Side-chain swaps in a minibinder against Shewanella denitrificans avidin

The target is a Shewanella denitrificans protein of the biotin-binding avidin/streptavidin family. All structures and outcomes described here are computed predictions, with no experiment behind them.

Target sequence: MAMAQELTAMSAWVNQDGSTLYINSINAQGELTGSYINRAAGFACQNSPYPVNGWVFGTAISFSTKWLNSVESCNSITSWSGFYINTGGQGKISTLWQLVVNGSSSPSQILKGQDVFSQTSA

Starting binder, 68 residues: QKAKFTPEEKEALKEAAREARRTGKTITAKVKLLGREYTLELDKDGNLTSINSLESTSSILQVLREDQ

Predicted structure:
């Protein structure tokens, strides 16, 4: 793979709302681990890390967090699916996400949105 | 720790859901919460289906459940 197309371990990514995805490791099979911090002050499940697991395959990426840590539970799971590109010299991960609250029983209860992450210093 | 929405912010969220239910139509609502504007989609039953911020979702859902 050309150097410009790599998602790398030990990297940090900030989305349009100020929240940060930390990619800690990507193994030879493309399994990623990391953490996610909601940075929206005053909202639930903010300002503490939630564990992230997922996959990288070239520029394709997926990752999920369960909103449970030692600090707070938001009783839900978010999954992101997306891709890495370089736009104007800036690395970005463009994603669609879904959030499911524990106890959901209909597809209409799956919440959705978009996140765009820009690479920052880890 | 739960979101610290003002009573006015909570009411704005509830009013959007009530409007969707009253009209029986999907609506797009813009609400100001904690100093920022958010765009929500609510279905005809008043359920949140889309939002332009993952970070706000759990807190908004809690308020909307209180209106049931």
């Amino acid at each position: 793979m050309a150097m410009a197309q790599e998602l790398t371990a030990m990297s940090a990514w900030v989305n349009q709302d100020g929240s940060t995805l930390y990619i800690n490791s990507i193994n030879a099979q493309g399994e990623l681990t990391g953490s996610y911090i909601n940075r929206a002050a005053g909202f639930a499940c903010q300002n503490s890390p939630y564990p992230v697991n997922g996959w990288v395959f070239g520029t394709a990426i997926s990752f999920s967090t369960k909103w449970l840590n030692s600090v707070e539970s938001c009783n839900s799971i978010t999954s992101w699916s997306g891709f890495y590109i370089n736009t104007g010299g800036q690395g970005k991960i463009s994603t669609l996400w879904q959030l499911v609250v524990n106890g959901s029983s209909s597809p209409s209860q799956i919440l959705k949105g978009q996140d765009v992450f820009s690479q920052t210093s880890a | 720790q739960k979101a610290k929405f003002t009573p006015e912010e909570k009411e704005a969220l509830k009013e959007a859901a009530r409007e969707a239910r009253r009209t029986g139509k999907t609506i797009t609502a813009k609400v100001k919460l904690l100093g920022r504007e958010y765009t929500l989609e609510l279905d005809k039953d008043g359920n949140l289906t889309s939002i332009n911020s993952l970070e706000s979702t759990s807190s908004i859902l809690q308020v909307l459940r209180e209106d049931q």

The target site includes a hydrophobic pocket (Trp67, Trp80, Trp97, Leu99), a polar cluster (Asn15, Asp17, Ser19, Tyr36), a loop bearing Phe43 and a strand containing Leu111 and Lys112. The binder starts with its second helix at the pocket and its third strand paired with the target's strand.

(1) Carrying Y38F, I51F, S53A and E55Q, the complex is predicted to be far less stable than with the starting design. No reliable pose emerges. In the binder's second helix, Glu55 had hydrogen-bonded to target Asn15, Ser19 and Tyr36. An amide may suit these partners less well, or phenylalanine at strand position 51 may crowd target Trp97.

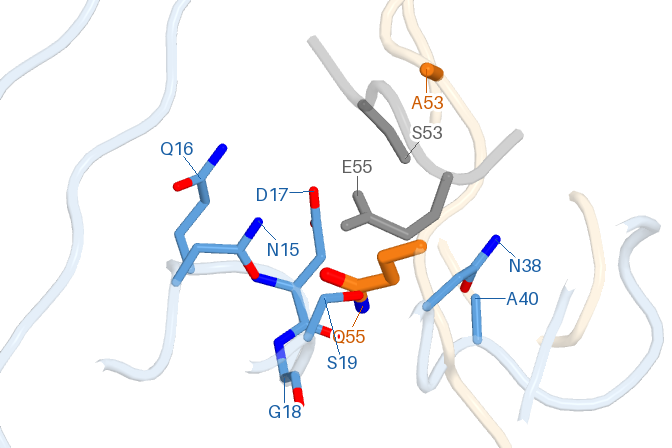
E55Q and S53A overlaid on the earlier pose near target Asn15, Asp17 and Ser19, with old side chains gray, new ones orange and target residues blue. Throughout, dashed lines are the polar contacts of just the one model drawn; the text counts only contacts that most of the models share.

(2) For the R36E, Y38V and I51M variant, predicted binding deteriorates sharply, and the binder's placement is uncertain. In its second strand, Arg36 had formed a salt bridge with target Asp17, which glutamate would repel, and Tyr38 had rested against target Phe43, which valine may not reach. Neither effect is separable from the swap at 51.

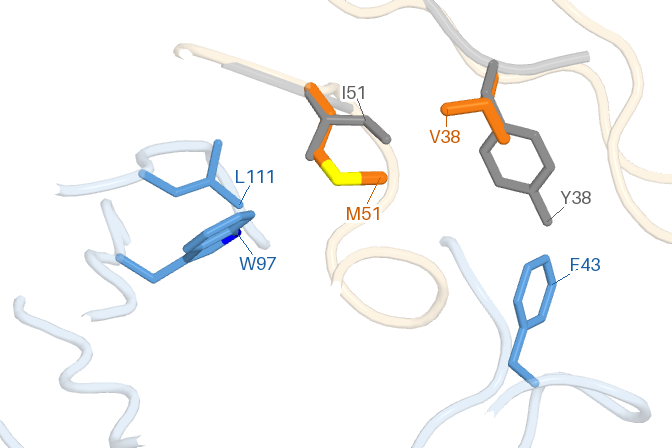
I51M and Y38V overlaid on the earlier pose, with target Phe43, Trp97 and Leu111.

(3) If K2V, E55I and S56L are introduced, the target is expected to find the binder a much looser partner. The modelled pose is unreliable. Isoleucine cannot reproduce the side-chain hydrogen bonds of binder Glu55, and leucine at helix position 56 may be too bulky beside target Phe43.

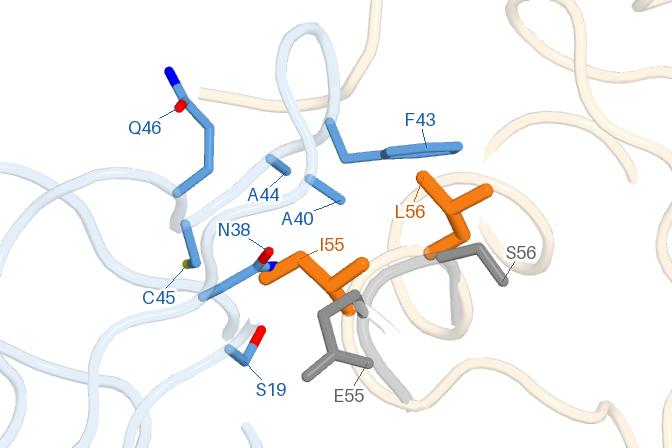
E55I and S56L overlaid on the earlier pose, with target Ser19, Asn38 and Phe43.

(4) With L34G, L54P and E55K, the complex appears far less stable in the model, which finds no convincing pose. The binder gives up loop residue Leu34, which lay against target Gly42 and Phe43, and helix residue Leu54, which occupied the tryptophan pocket. Lysine at 55 also replaces a hydrogen-bond acceptor with a long, positive donor.

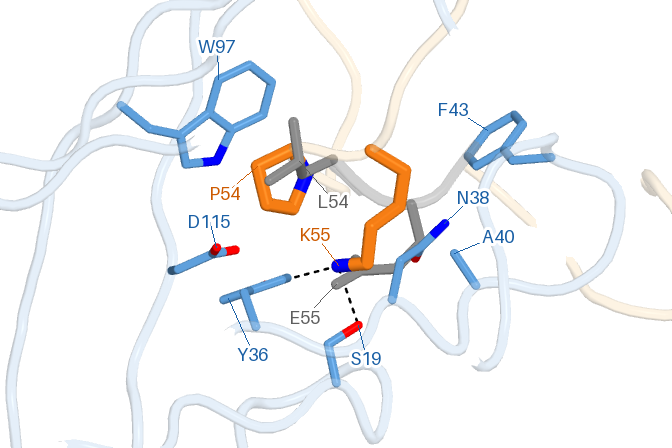
E55K and L54P, with target Ser19, Tyr36 and Trp97.

(5) For the L54Y, S56P and S58L variant, predicted binding falls steeply, with no dependable pose. All these swaps lie in the binder's second helix. Tyrosine may overfill the pocket, proline may distort the backbone beside target Phe43, and leucine may crowd target Cys74.

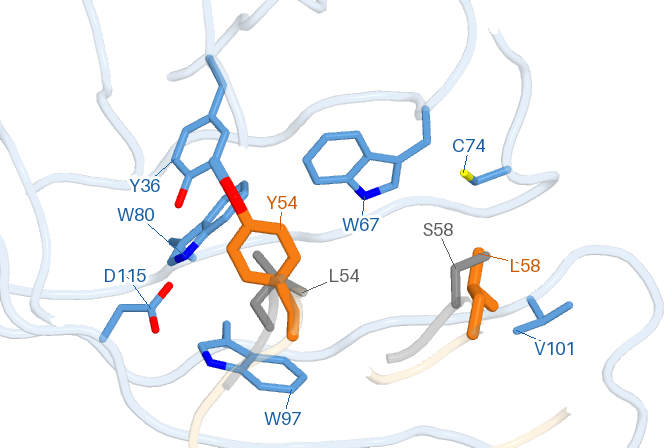
L54Y and S58L, with target Trp67, Cys74, Trp80 and Trp97.

(6) T49Q and I51V are expected to make the binder a tighter partner. Both sit in its third strand. Gln49 keeps the backbone hydrogen bond to target Lys112, while Val51 only grazes target Trp97 and Lys112, where isoleucine made firm contact. These contacts do not explain the gain. Both swaps are carried forward.

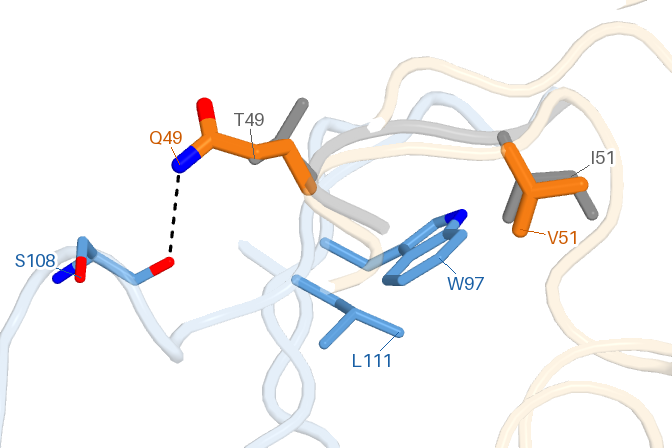
T49Q and I51V, with target Trp97, Ser108 and Leu111.

(7) Carrying L34I, E55D and S56A, the complex is modelled as more stable than with the best design so far. Binder Ile34 and Ala56 preserve contact with target Phe43. The shorter Asp55 retains hydrogen bonds to target Ser19 and Tyr36, losing that to Asn15 but no longer lying close to the target's negative Asp115. Binder Ser53 gains a hydrogen bond to target Asp17. Reduced repulsion may contribute, although no swap is isolated. All are kept.

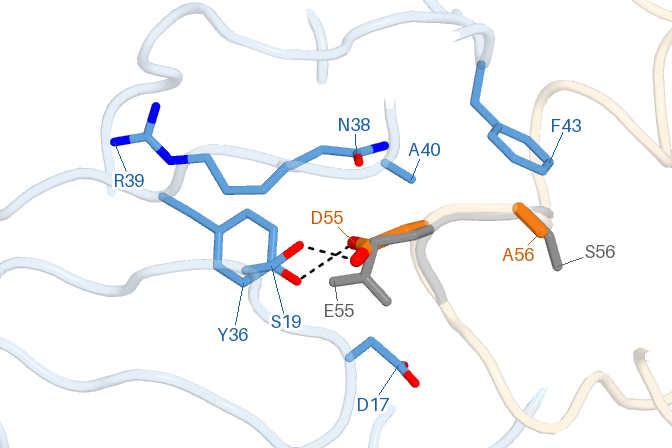
E55D and S56A, with target Asp17, Ser19, Tyr36 and Phe43.

(8) For the L48I, L54G and L61F variant, binding is predicted to deteriorate greatly. No pose is well supported. Glycine removes the binder side chain that touched target Trp67, Thr78, Trp80 and Trp97, presumably leaving a cavity. The other swaps reshape loop and helix contacts with target Leu111.

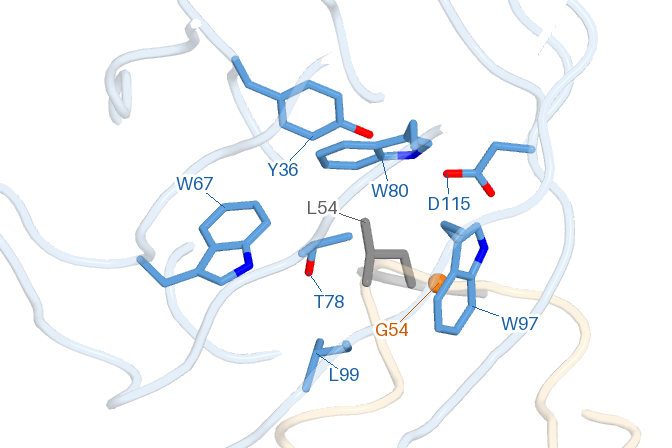
L54G, with target Trp67, Thr78, Trp80 and Trp97.

(9) If Q49E and L61Q are introduced, the predicted partnership is looser. Binder Glu49 maintains the backbone pairing with target Lys112. In the helix, Leu61 had leaned on target Leu111, whereas Gln61 merely brushes it and Val101. A polar amide probably suits this hydrophobic patch poorly, though the added charge at 49 may also matter.

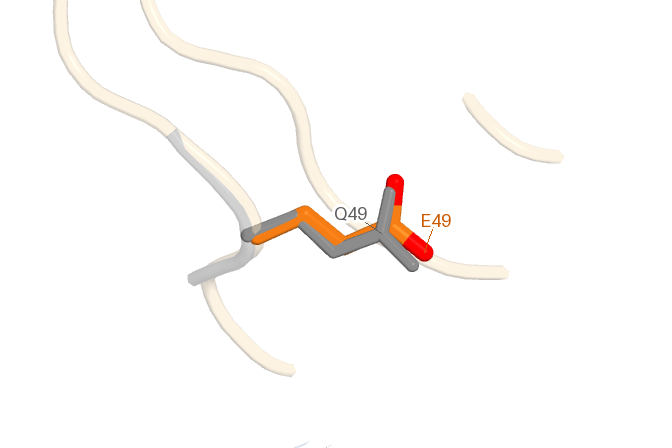
Q49E, with no target residue near enough to draw.

(10) With L48A, L54M, S58P and L61I, the modelled complex appears more stable than with the best design so far. In the binder's helix, flexible Met54 keeps the pocket contacts and also reaches target Tyr36. Pro58 adds target Leu99 to its Cys74 contact, and Ile61 spans target Val101 and Leu111. This broader hydrophobic packing plausibly outweighs the reduced contact of loop residue Ala48 with target Leu111. All four swaps are retained.

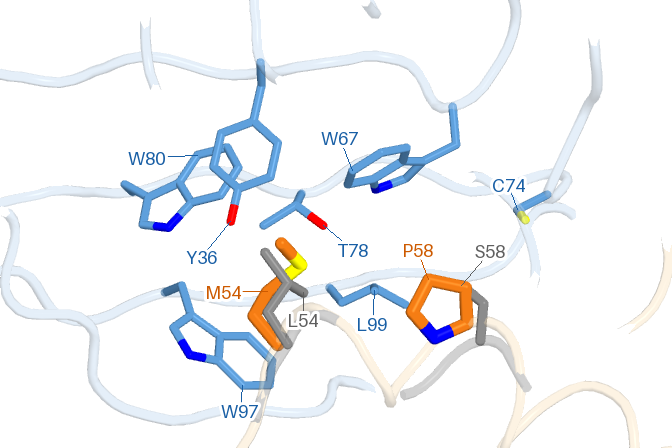
L54M and S58P, with target Tyr36, Cys74, Trp97 and Leu99.

(11) For the Q1M, F5M, S50D and N52D variant, predicted binding drops markedly and the pose becomes uncertain. Near the binder's N-terminus, Gln1 had touched target Glu72 and Phe5 had met target Phe43. Losing that aromatic pairing may be costly, as may placing aspartate at loop position 52, near the like-charged target Asp17.

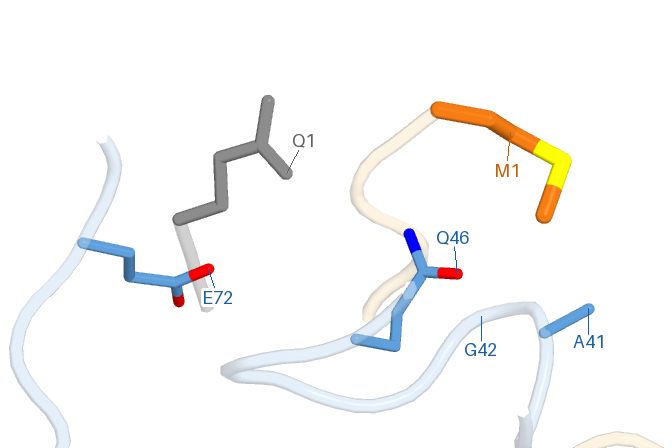
Q1M overlaid on the earlier pose, with target Gly42, Gln46 and Glu72.

(12) A3D, R36H and Q49K leave the binder an essentially unchanged partner in the prediction. Binder Asp3 makes only marginal contact with target Phe43, and His36 loses the salt bridge to target Asp17. Binder Lys49 adds a hydrogen bond to the backbone of target Ser108. Gains and losses may cancel, but the salt bridge seems dispensable here. The swaps are not adopted.

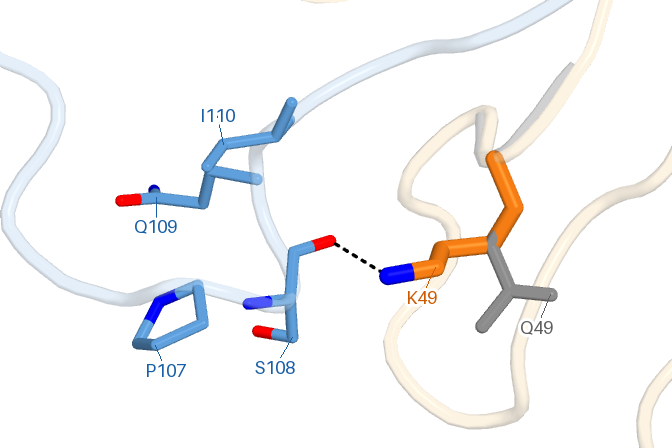
Q49K, with target Pro107, Ser108 and Gln109.

(13) Carrying Q1D, M54I and I61T, the complex is computed to be much less stable, without a credible pose. Isoleucine, branched near the backbone, may fit the pocket less well than methionine. Threonine offers less hydrophobic surface to target Val101 and Leu111, and binder Asp1 brings negative charge toward target Glu72.

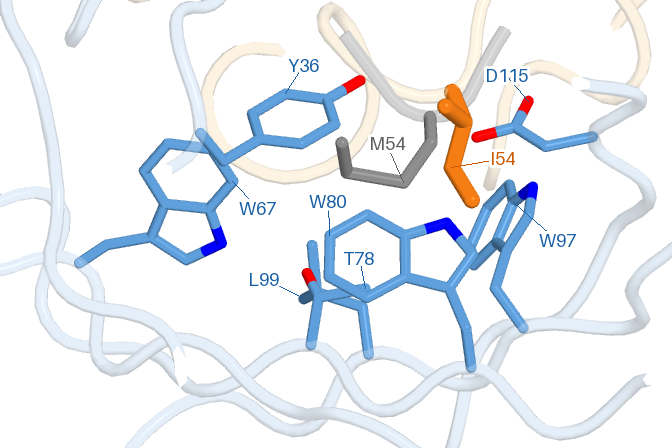
M54I overlaid on the earlier pose, with target Trp67, Trp80 and Trp97.

(14) For the Q1R, Q49G, V51D and Q62M variant, predicted binding deteriorates severely, and the binder cannot be placed with confidence. Its Gln49 and Val51 both had backbone hydrogen bonds to target Lys112. Glycine and aspartate favor strands poorly and may undo that pairing, although the other swaps could contribute.

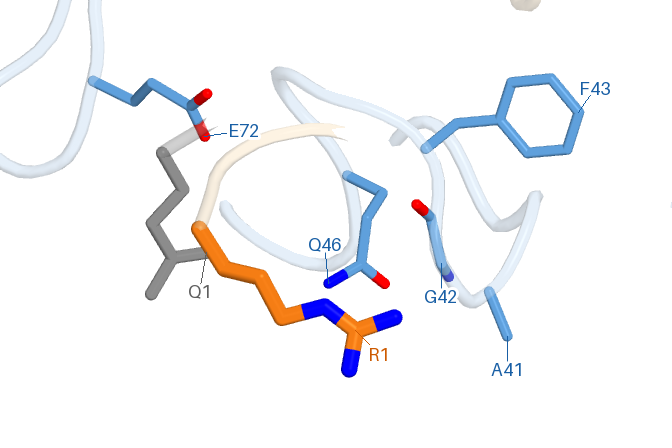
Q1R overlaid on the earlier pose, with target Gly42, Phe43 and Glu72.

(15) If I34G and Q49T are introduced, the target is predicted to find a far looser partner. Binder Thr49 preserves the strand pairing. Binder Gly34 loses isoleucine's contacts with target Gly42 and Phe43, and although neighboring Leu33 now reaches Phe43, binder Ala3 leaves it. Poorer cover of this exposed ring is the likeliest cause.

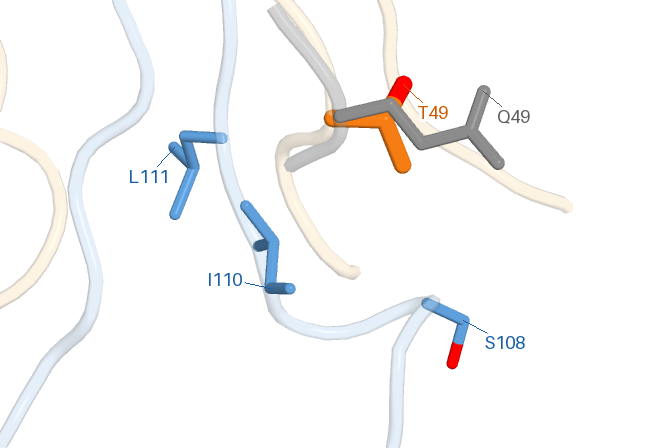
Q49T, with target Ser108, Ile110 and Leu111.

(16) With A48V, S50G and N52R, the modelled complex appears far less stable and has no trustworthy pose. Binder Ser50 had rested against target Lys112, and glycine there may loosen the strand. The flanking loop positions, 48 and 52, had little target contact but now carry larger side chains.

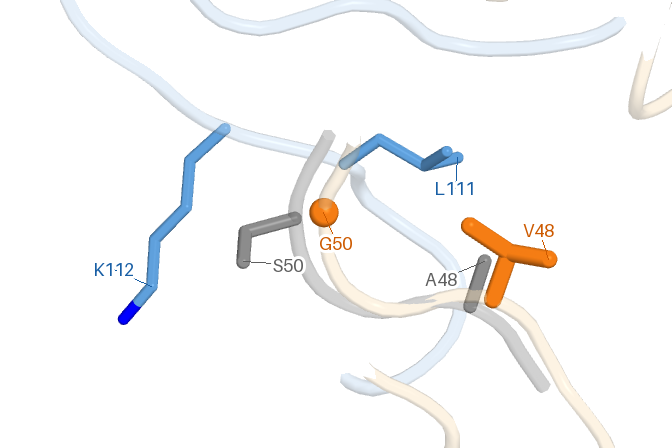
A48V and S50G, with target Leu111 and Lys112.

(17) For the L42F and Q49T variant, predicted binding improves. Position 42, in the binder's second strand, has no lasting target contact before or after, so any effect is presumably indirect. Binder Thr49 keeps its backbone bond to target Lys112, and binder Asp55 regains a hydrogen bond to target Asn15. Q49T also features in round 15, which points to I34G as the liability there. Both swaps are kept.

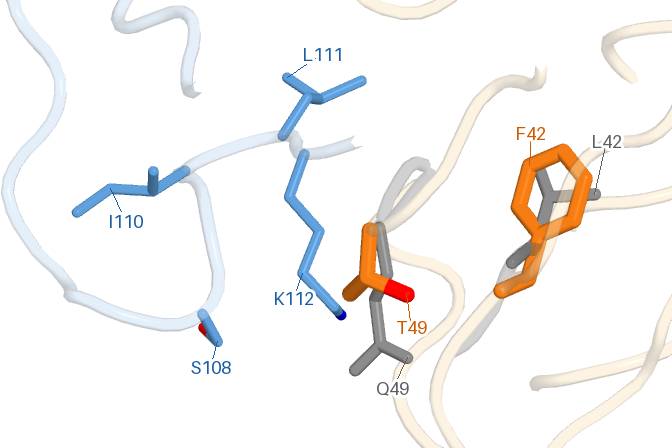
Q49T and L42F, with target Ser108, Leu111 and Lys112.

The round 17 design is the best overall, with a confidently modelled interface and far stronger predicted binding than the start. It carries L34I, L42F, L48A, I51V, L54M, E55D, S56A, S58P and L61I, with position 49 restored to threonine.

Final binder: QKAKFTPEEKEALKEAAREARRTGKTITAKVKLIGREYTLEFDKDGNATSVNSMDATPSIIQVLREDQ

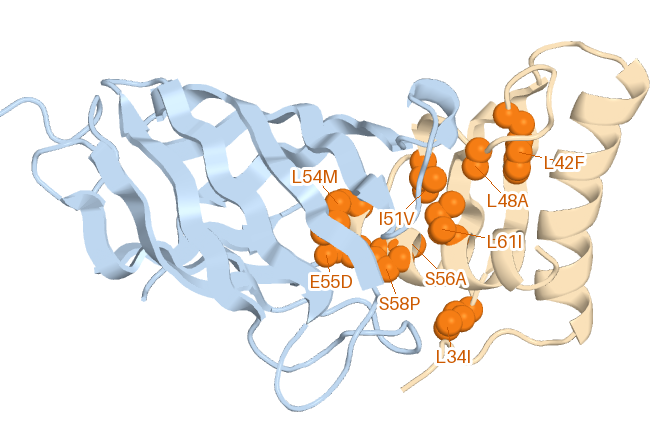
The final complex, with the target pale blue, the binder pale orange and side chains that differ from the start as orange spheres.

Because swaps come in groups, preferences at single positions remain inferences. The predictions favor a binder helix with methionine or leucine at 54 in the tryptophan pocket, followed by an acid, preferably aspartate, that accepts hydrogen bonds from target Asn15, Ser19 and Tyr36. They favor a small residue at 56, proline at 58 against target Cys74 and Leu99, and an aliphatic residue at 61 against target Val101 and Leu111.

Around the helix, the favored designs enclose target Phe43 with binder Phe5, Tyr38 and isoleucine or leucine at 34. They also pair binder residues 49 to 51 with the backbone of target Lys112, accepting several side chains at 49 and a compact hydrophobic one at 51. The predictions argue against glycine at 34, 54 or in the pairing strand, aromatic or beta-branched residues at 54, loss of the acid at 55, and polar residues at 61.